Reading substitutions in a nanobody against a Ruminiclostridium protein

The target is a dinitrogenase iron-molybdenum cofactor biosynthesis domain-containing protein from Ruminiclostridium.

Target sequence: MGQRVAVASSDGVNIDLHFARASSFYIYDINEDGFEYIENRKQRAANKHDEDGFAGTLKLIEDCRSIIVGQIGMGALSFVNKKGFRVFEAPYSVSEVLKKFVEKNILKEG

Starting nanobody, numbered sequentially along the chain: QVQLVESGGGLVQAGGSLRLSCAASGFTFEFQAMYWYRQAPGKEREWVAAISASGDRTEYADSVKGRFTISRDNAKNTVYLQMNSLKPEDTAVYYCYVYLRRMYWGQGTQVTVSA

Structure prediction before any mutation:
């Protein structure tokens, strides 16, 4: 029914983390009626901008096919897209972005 | 429906300039990085430039650095490629690209640079 999304955030309030260095993801389920917070997942920050570091991060959030980040480099974006993950760059309030996802049914785009 | 529509291609002499546009619709444009690719006859499609969702970061293939500039206008759902100091080697069909649930390509616009 809904889709699970990983939000790269240090505090759960703002989408403030770069994908390659993200140590914290807040997990939400989103559908046409709203969004529900699930949990916060943490890892040690990866200082590697290579495929091994990217793969480790994707394993942490493997049940999420959509990822919302503050920033992502083009190499990482290419890698994660090839793995079937959809990425949104939205360095704004978590609640405001998630509200827009619901209102515009953004996860059904494409 | 996701649509990417390129325009602005044409025939230009070496040393000249062209500005390509890509009008995007059917998705939330401001959340997505956008790309330009090109394909010369008999060659594989190659990456040219990329721009972040907000427009604050750009990257270029070495062959176009300093000559091409990618930009975007999120109010108009449009990404641009300003091509200066054009060379015959830049002759190609230029494509706008976005990844959503899969790869989406525009129809392409032909750029031909004559000696």

All structures and binding outcomes here are computed predictions, not measurements.

The first mutant has proline in place of the binder's Phe27, which rests against the target's Glu109. Is predicted binding up, down or flat? Far down. Pro27 touches the target's Ile106 instead, and the binder's Thr28 loses its hydrogen bonds to Glu109. Despite new salt bridges elsewhere, proline probably distorts this stretch of CDR1.

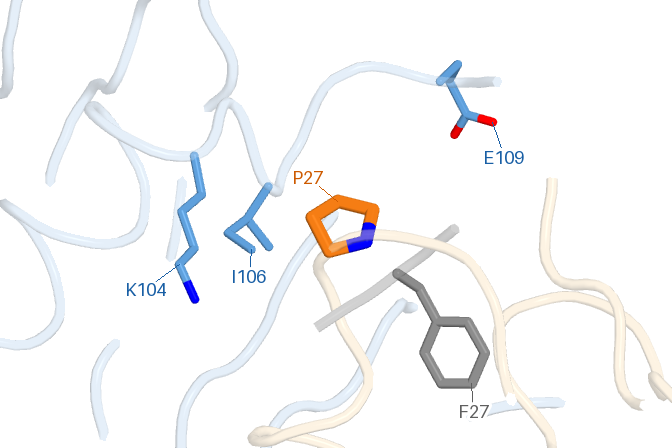
Proline in place of Phe27 near the target's Lys104, Ile106 and Glu109, with the old side chain gray, the new one orange and target residues blue. The close-ups each come from a single predicted structure, whose polar contacts are dashed; the text goes by what most predictions agree on, which may be fewer bonds.

What is the impact of glycine in place of Tyr99, which hydrogen-bonds to the target's Asn81, with isoleucine in place of Leu100, which touches its Gly110? Predicted binding weakens sharply. Gly99 only grazes Asn81, and Ile100 only grazes the target's Arg86. Either loss of CDR3 packing could be responsible.

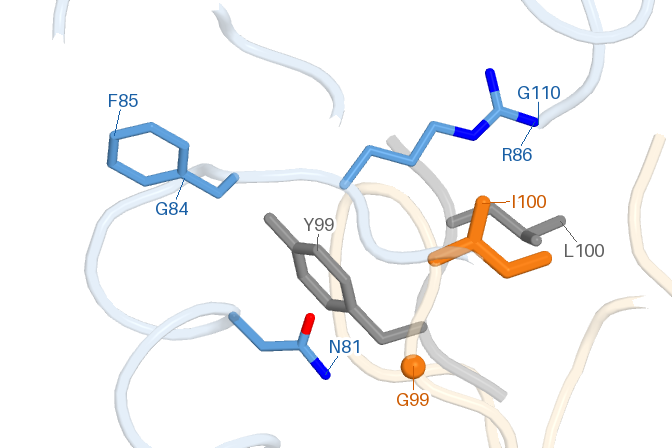
Glycine and isoleucine in place of Tyr99 and Leu100, near the target's Asn81, Arg86 and Gly110.

Arg57 touches the target's Gln71 and forms a salt bridge with its Glu89. Does threonine in its place improve on the incumbent, the best design so far? It is a predicted regression. Thr57 makes no lasting contact, presumably lacking the reach and charge to engage Glu89.

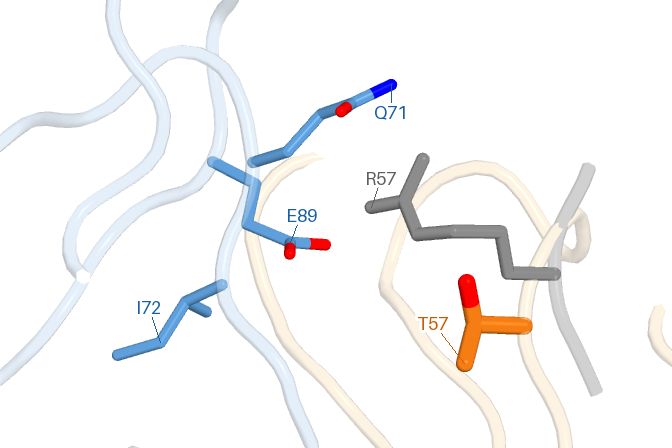
Threonine in place of Arg57, near the target's Gln71, Ile72 and Glu89.

Ala53 makes a backbone hydrogen bond to the target's Glu89, and the binder's Glu59 lies against its Met74. Does leucine in place of Ala53, with valine in place of Glu59, help or hurt? It hurts predicted binding badly. No reliable bound arrangement emerges, so contacts cannot show which substitution matters.

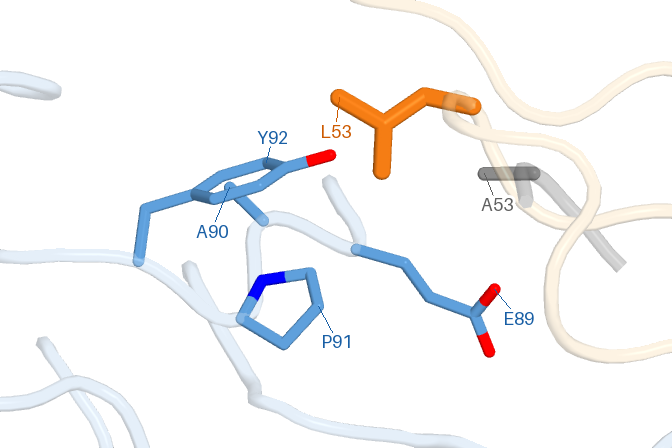
Leucine in place of Ala53, near the target's Glu89, Ala90, Pro91 and Tyr92.

Next come valine in place of Thr28, which touches the target's Ile106 and hydrogen-bonds to its Glu109, and phenylalanine in place of Tyr99, the partner of its Asn81. Up, down or flat? Predicted binding goes down. Both keep their packing, but each loses a hydroxyl and a hydrogen bond, so one or both hydroxyls probably contribute.

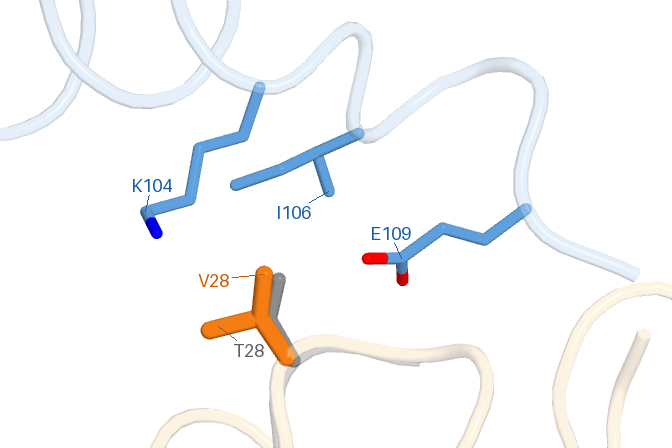
Valine in place of Thr28, near the target's Lys104, Ile106 and Glu109.

Phe31 nestles among the target's Phe88, Ala90, Tyr92, Lys100, Phe101 and Ile106, and pairs backbones with its Glu89. What does isoleucine in its place do? Predicted binding drops steeply. Ile31 reaches only Phe88, Phe101 and Ile106, and the backbone bond disappears. A shorter, branched side chain seems unable to fill this largely hydrophobic pocket.

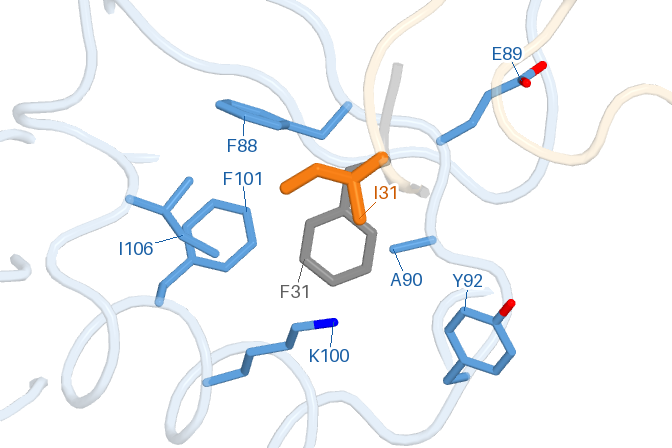
Isoleucine in place of Phe31, among the target's Phe88, Tyr92, Phe101 and Ile106.

Is glycine in place of Tyr104, which leans on the target's Gly110, an improvement or a regression? A regression, in the prediction. The contact vanishes, and the ring may also have been supporting CDR3.

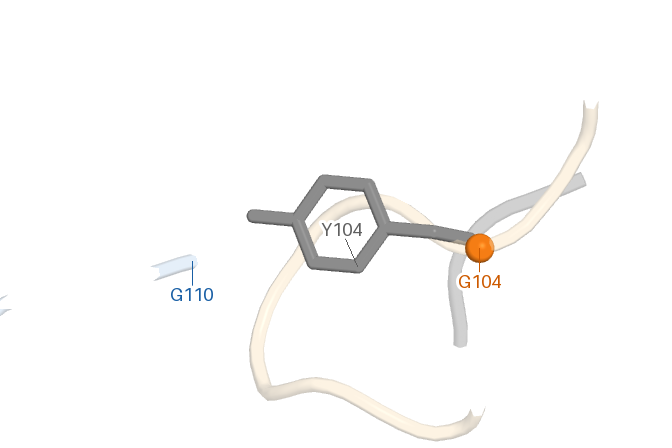
Glycine in place of Tyr104, near the target's Gly110.

Ser54 has no persistent contact with the target. Does leucine in its place help or hurt? It helps predicted binding, and this mutant becomes the incumbent. Leu54 reaches the target's Pro91, probably covering a nonpolar surface that serine left unused.

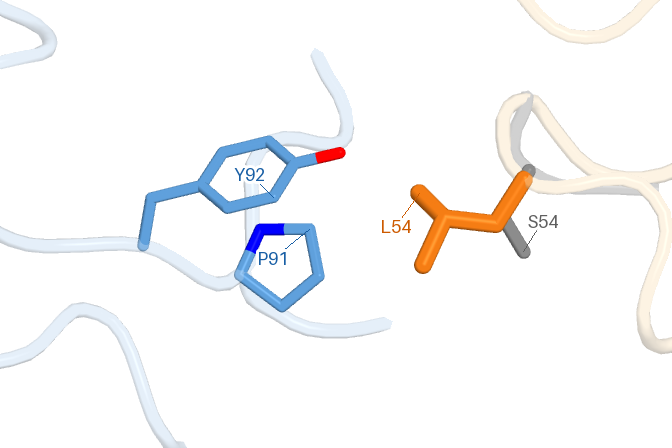
Leucine in place of Ser54, near the target's Pro91 and Tyr92.

Ala50 touches the target's Met74. With methionine in its place, is predicted binding up, down or flat? Up, and Met50 joins Leu54 in the incumbent. The partner is still Met74, but a longer, flexible side chain plausibly fits it more closely. The binder's Gln32 also gains a hydrogen bond to the backbone of the target's Val87.

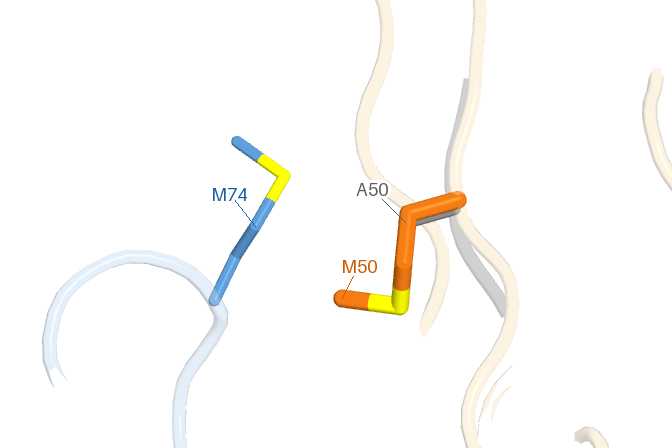
Methionine in place of Ala50, beside the target's Met74.

Ala33 just brushes the target's Leu77 and Glu89, while the binder's Arg101 touches its Gly110 and its like-charged Arg86. What follows from tryptophan in place of Ala33 and serine in place of Arg101? Predicted binding strengthens, and both enter the incumbent. Trp33 contacts the target's Ile72, Leu77 and Glu89, hydrogen-bonding to Glu89 and the Ile72 backbone. Ser101 bonds to the Gly110 backbone. Filling space and relieving repulsion are both plausible causes, and this mutant cannot separate them.

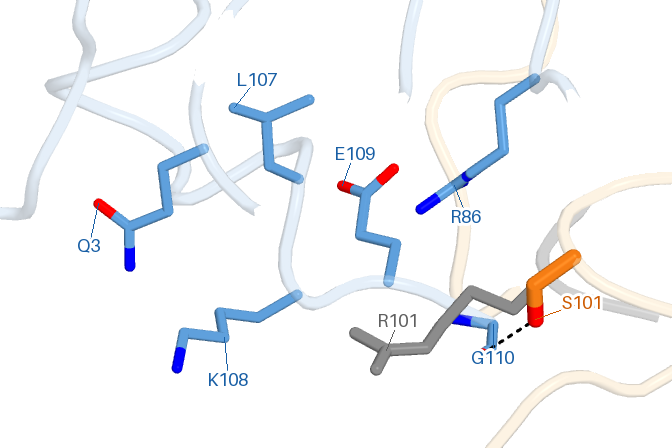
Serine in place of Arg101, near the target's Arg86, Glu109 and Gly110.

Phe31 now also touches the target's Val97 in its pocket. Is glutamate in its place an improvement or a regression? A large predicted regression, with no dependable model of the complex. Burying a negative charge among hydrophobic side chains is probably too costly.

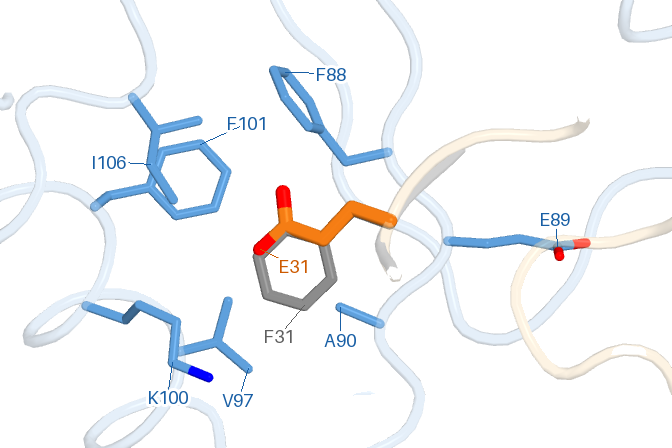
Glutamate in place of Phe31, overlaid on the earlier design's pose among the target's Phe88, Val97, Phe101 and Ile106.

Does aspartate in place of Glu59, a neighbor of the target's Met74, help or hurt alongside phenylalanine in place of Leu100, a neighbor of its Gly110? The pair hurts predicted binding greatly. Asp59 falls out of contact, Phe100 lies against the target's Arg86 and Phe88, and the binder's Phe27 and Thr28 loosen their hold on the target's Glu109. Either the shortened acid or the bulkier ring could be the cause.

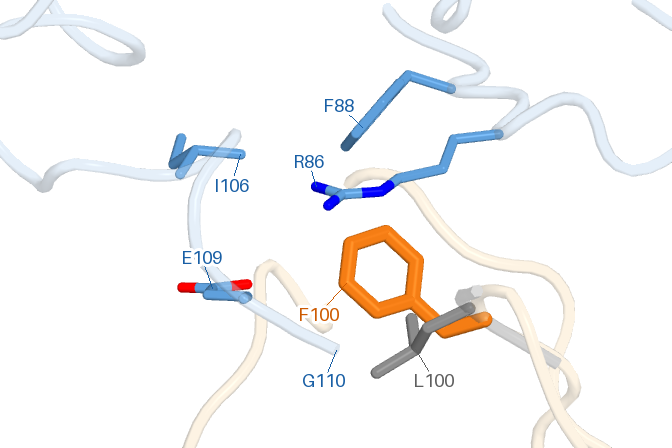
Phenylalanine in place of Leu100, near the target's Arg86, Phe88 and Gly110.

Leu100 and Ser101 both meet the target's Gly110. With tryptophan and arginine in their respective places, which way does predicted binding go? Far down. Trp100 contacts the target's Arg86 and Phe88. Arg101 forms a salt bridge with the target's Glu109 but sits near its Arg65 and Arg86, and CDR1 loses its grip on Glu109. Crowding, repulsion or both may outweigh the new contacts.

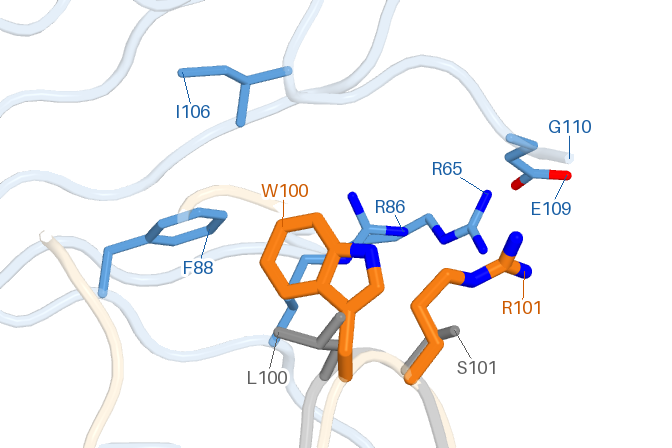
Tryptophan and arginine in place of Leu100 and Ser101, near the target's Arg65, Arg86, Phe88 and Glu109.

Gly26 skims the target's Glu109, and the binder's Arg57 now bonds to the target's Ile72 backbone as well as meeting Gln71 and Glu89. What is the effect of serine in place of Gly26 and valine in place of Arg57? Predicted binding falls sharply. Neither new residue holds a contact. Losing the arginine probably matters, as before, though the glycine may too.

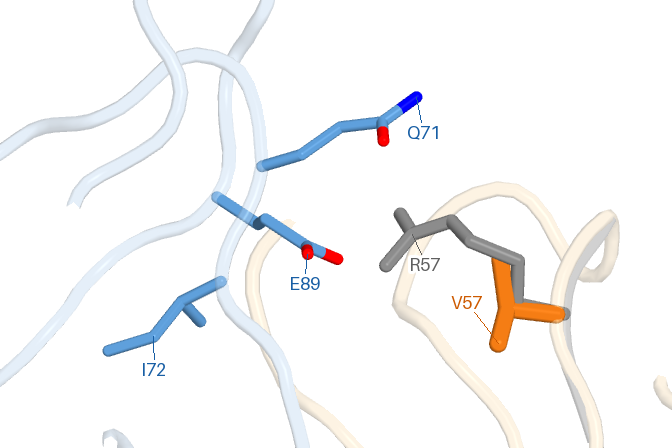
Valine in place of Arg57, near the target's Gln71, Ile72 and Glu89.

Another mutant has isoleucine in place of Phe27, which rests on the target's Glu109, and aspartate in place of Ser52, at the fringe of its Glu89. Improvement or regression? A large predicted regression. Ile27 scarcely reaches Glu109, and Asp52 brings a negative charge close to Glu89. Lost packing and repulsion could each contribute.

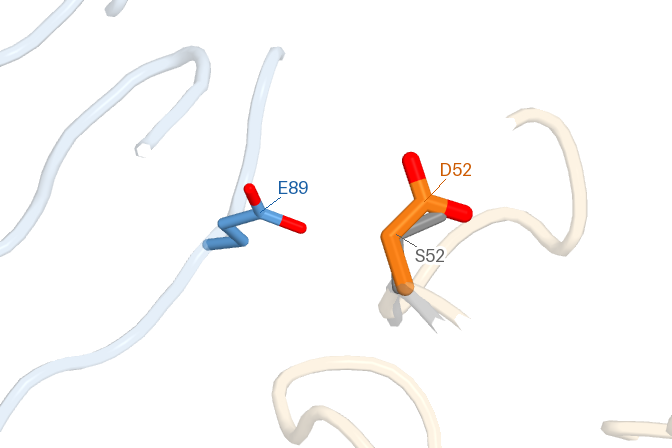
Aspartate in place of Ser52, near the target's Glu89.

Thr28 engages the target's Ile106 and Glu109, and the binder's Ser101 bonds to its Gly110. Does tyrosine in place of Thr28, with aspartate in place of Ser101, help or hurt? It hurts predicted binding. Tyr28 adds contacts with the target's Lys100 and Lys104, but keeps only the backbone bond to Glu109. Asp101 touches Gly110 without bonding. The hydrogen bonds lost may be worth more than the contacts gained.

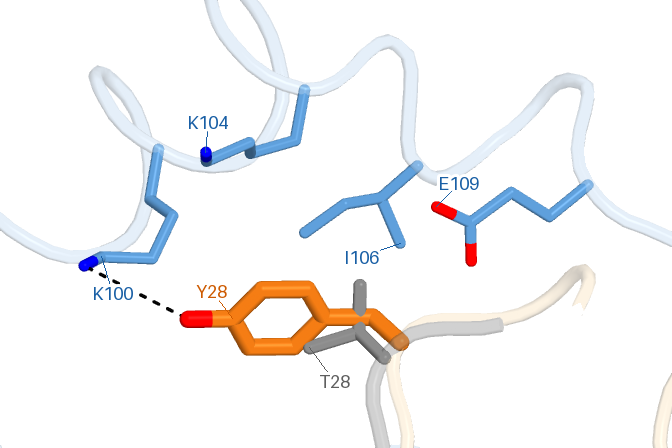
Tyrosine in place of Thr28, near the target's Lys100, Lys104, Ile106 and Glu109.

Now take asparagine in place of Gly26, at the edge of the target's Glu109, and threonine in place of Arg57, the partner of its Gln71, Ile72 and Glu89. Up, down or flat? Predicted binding is far down. Neither substitute keeps a contact. Thr57 alone was unfavorable earlier, but the incumbent has since changed, so the steeper fall cannot be pinned on Asn26.

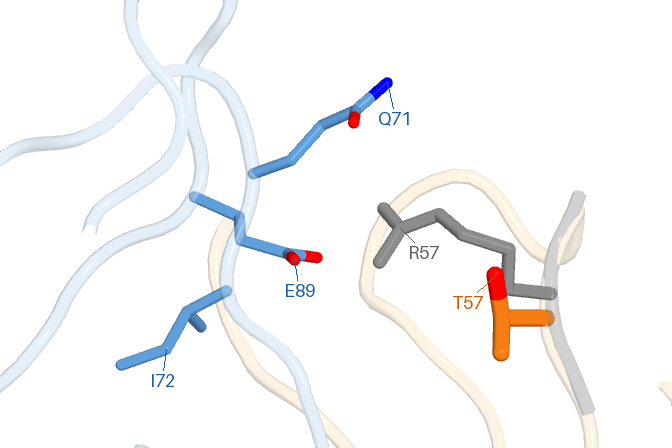
Threonine in place of Arg57, beside the target's Gln71, Ile72 and Glu89.

What is the impact of tyrosine in place of Phe31, in the pocket around the target's Phe88 and Phe101? Predicted binding is essentially unaffected, and the incumbent stays. Tyr31 keeps the same contacts, suggesting that the ring is what counts and the hydroxyl is tolerated.

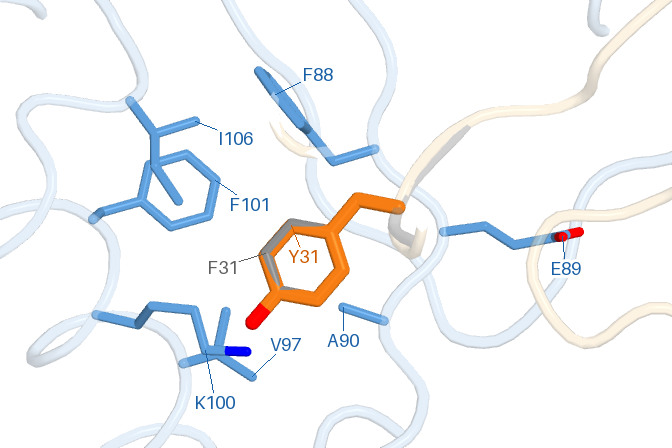
Tyrosine in place of Phe31, among the target's Phe88, Val97, Phe101 and Ile106.

How does tyrosine in place of that same Phe31 compare when joined by isoleucine in place of Leu54, which touches the target's Pro91? It is predicted to perform on par, leaving the incumbent unchanged. Tyr31 again fills the pocket and Ile54 still meets Pro91, so either hydrophobic shape seems to serve at position 54.

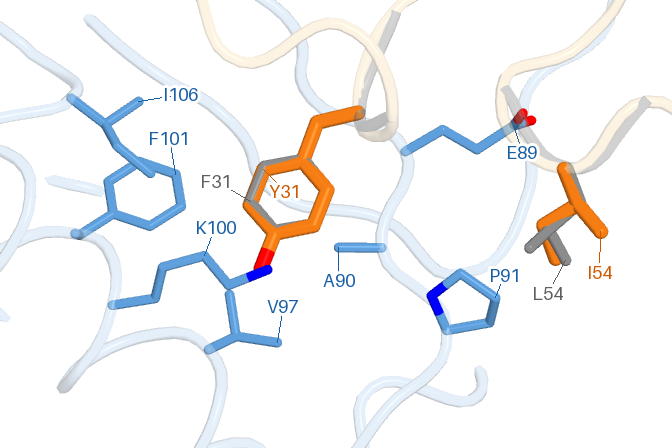
Tyrosine and isoleucine in place of Phe31 and Leu54, near the target's Glu89, Pro91 and Phe101.

The best design overall carries Trp33, Met50, Leu54 and Ser101. Its interface is modelled with confidence, and it is predicted to bind far better than the start.

Final sequence: QVQLVESGGGLVQAGGSLRLSCAASGFTFEFQWMYWYRQAPGKEREWVAMISALGDRTEYADSVKGRFTISRDNAKNTVYLQMNSLKPEDTAVYYCYVYLSRMYWGQGTQVTVSA

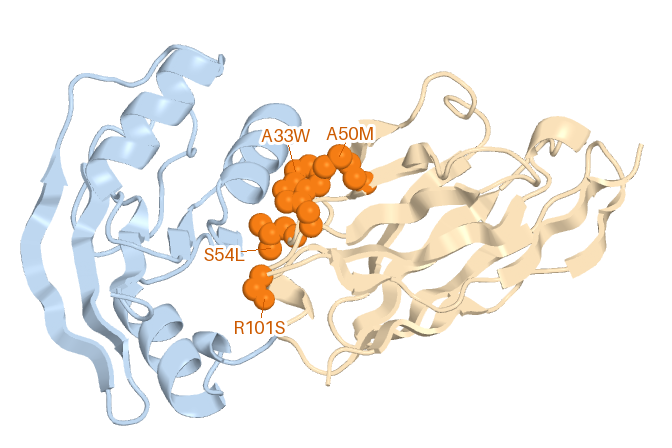
The final complex, with the target pale blue, the binder pale orange and side chains that differ from the start as orange spheres.

The predictions favor an aromatic ring at binder position 31, in the pocket around the target's Phe88 and Phe101, and a long, positive Arg57 reaching its Glu89. They favor methionine at 50 against the target's Met74 and leucine or isoleucine at 54 against its Pro91. Trp33 and a small, neutral Ser101 are favored as a pair. Phe27 and Thr28 are best kept beside the target's Glu109, Tyr99 beside its Asn81, and Leu100 and Tyr104 beside its Gly110, though several were changed only in combination.

They disfavor a charged or smaller branched residue at 31, a short one at 57, proline at 27 and glycine at 104. Less certainly, they warn against large rings at 100, acids near the target's Glu89 and positive charge near its Arg86.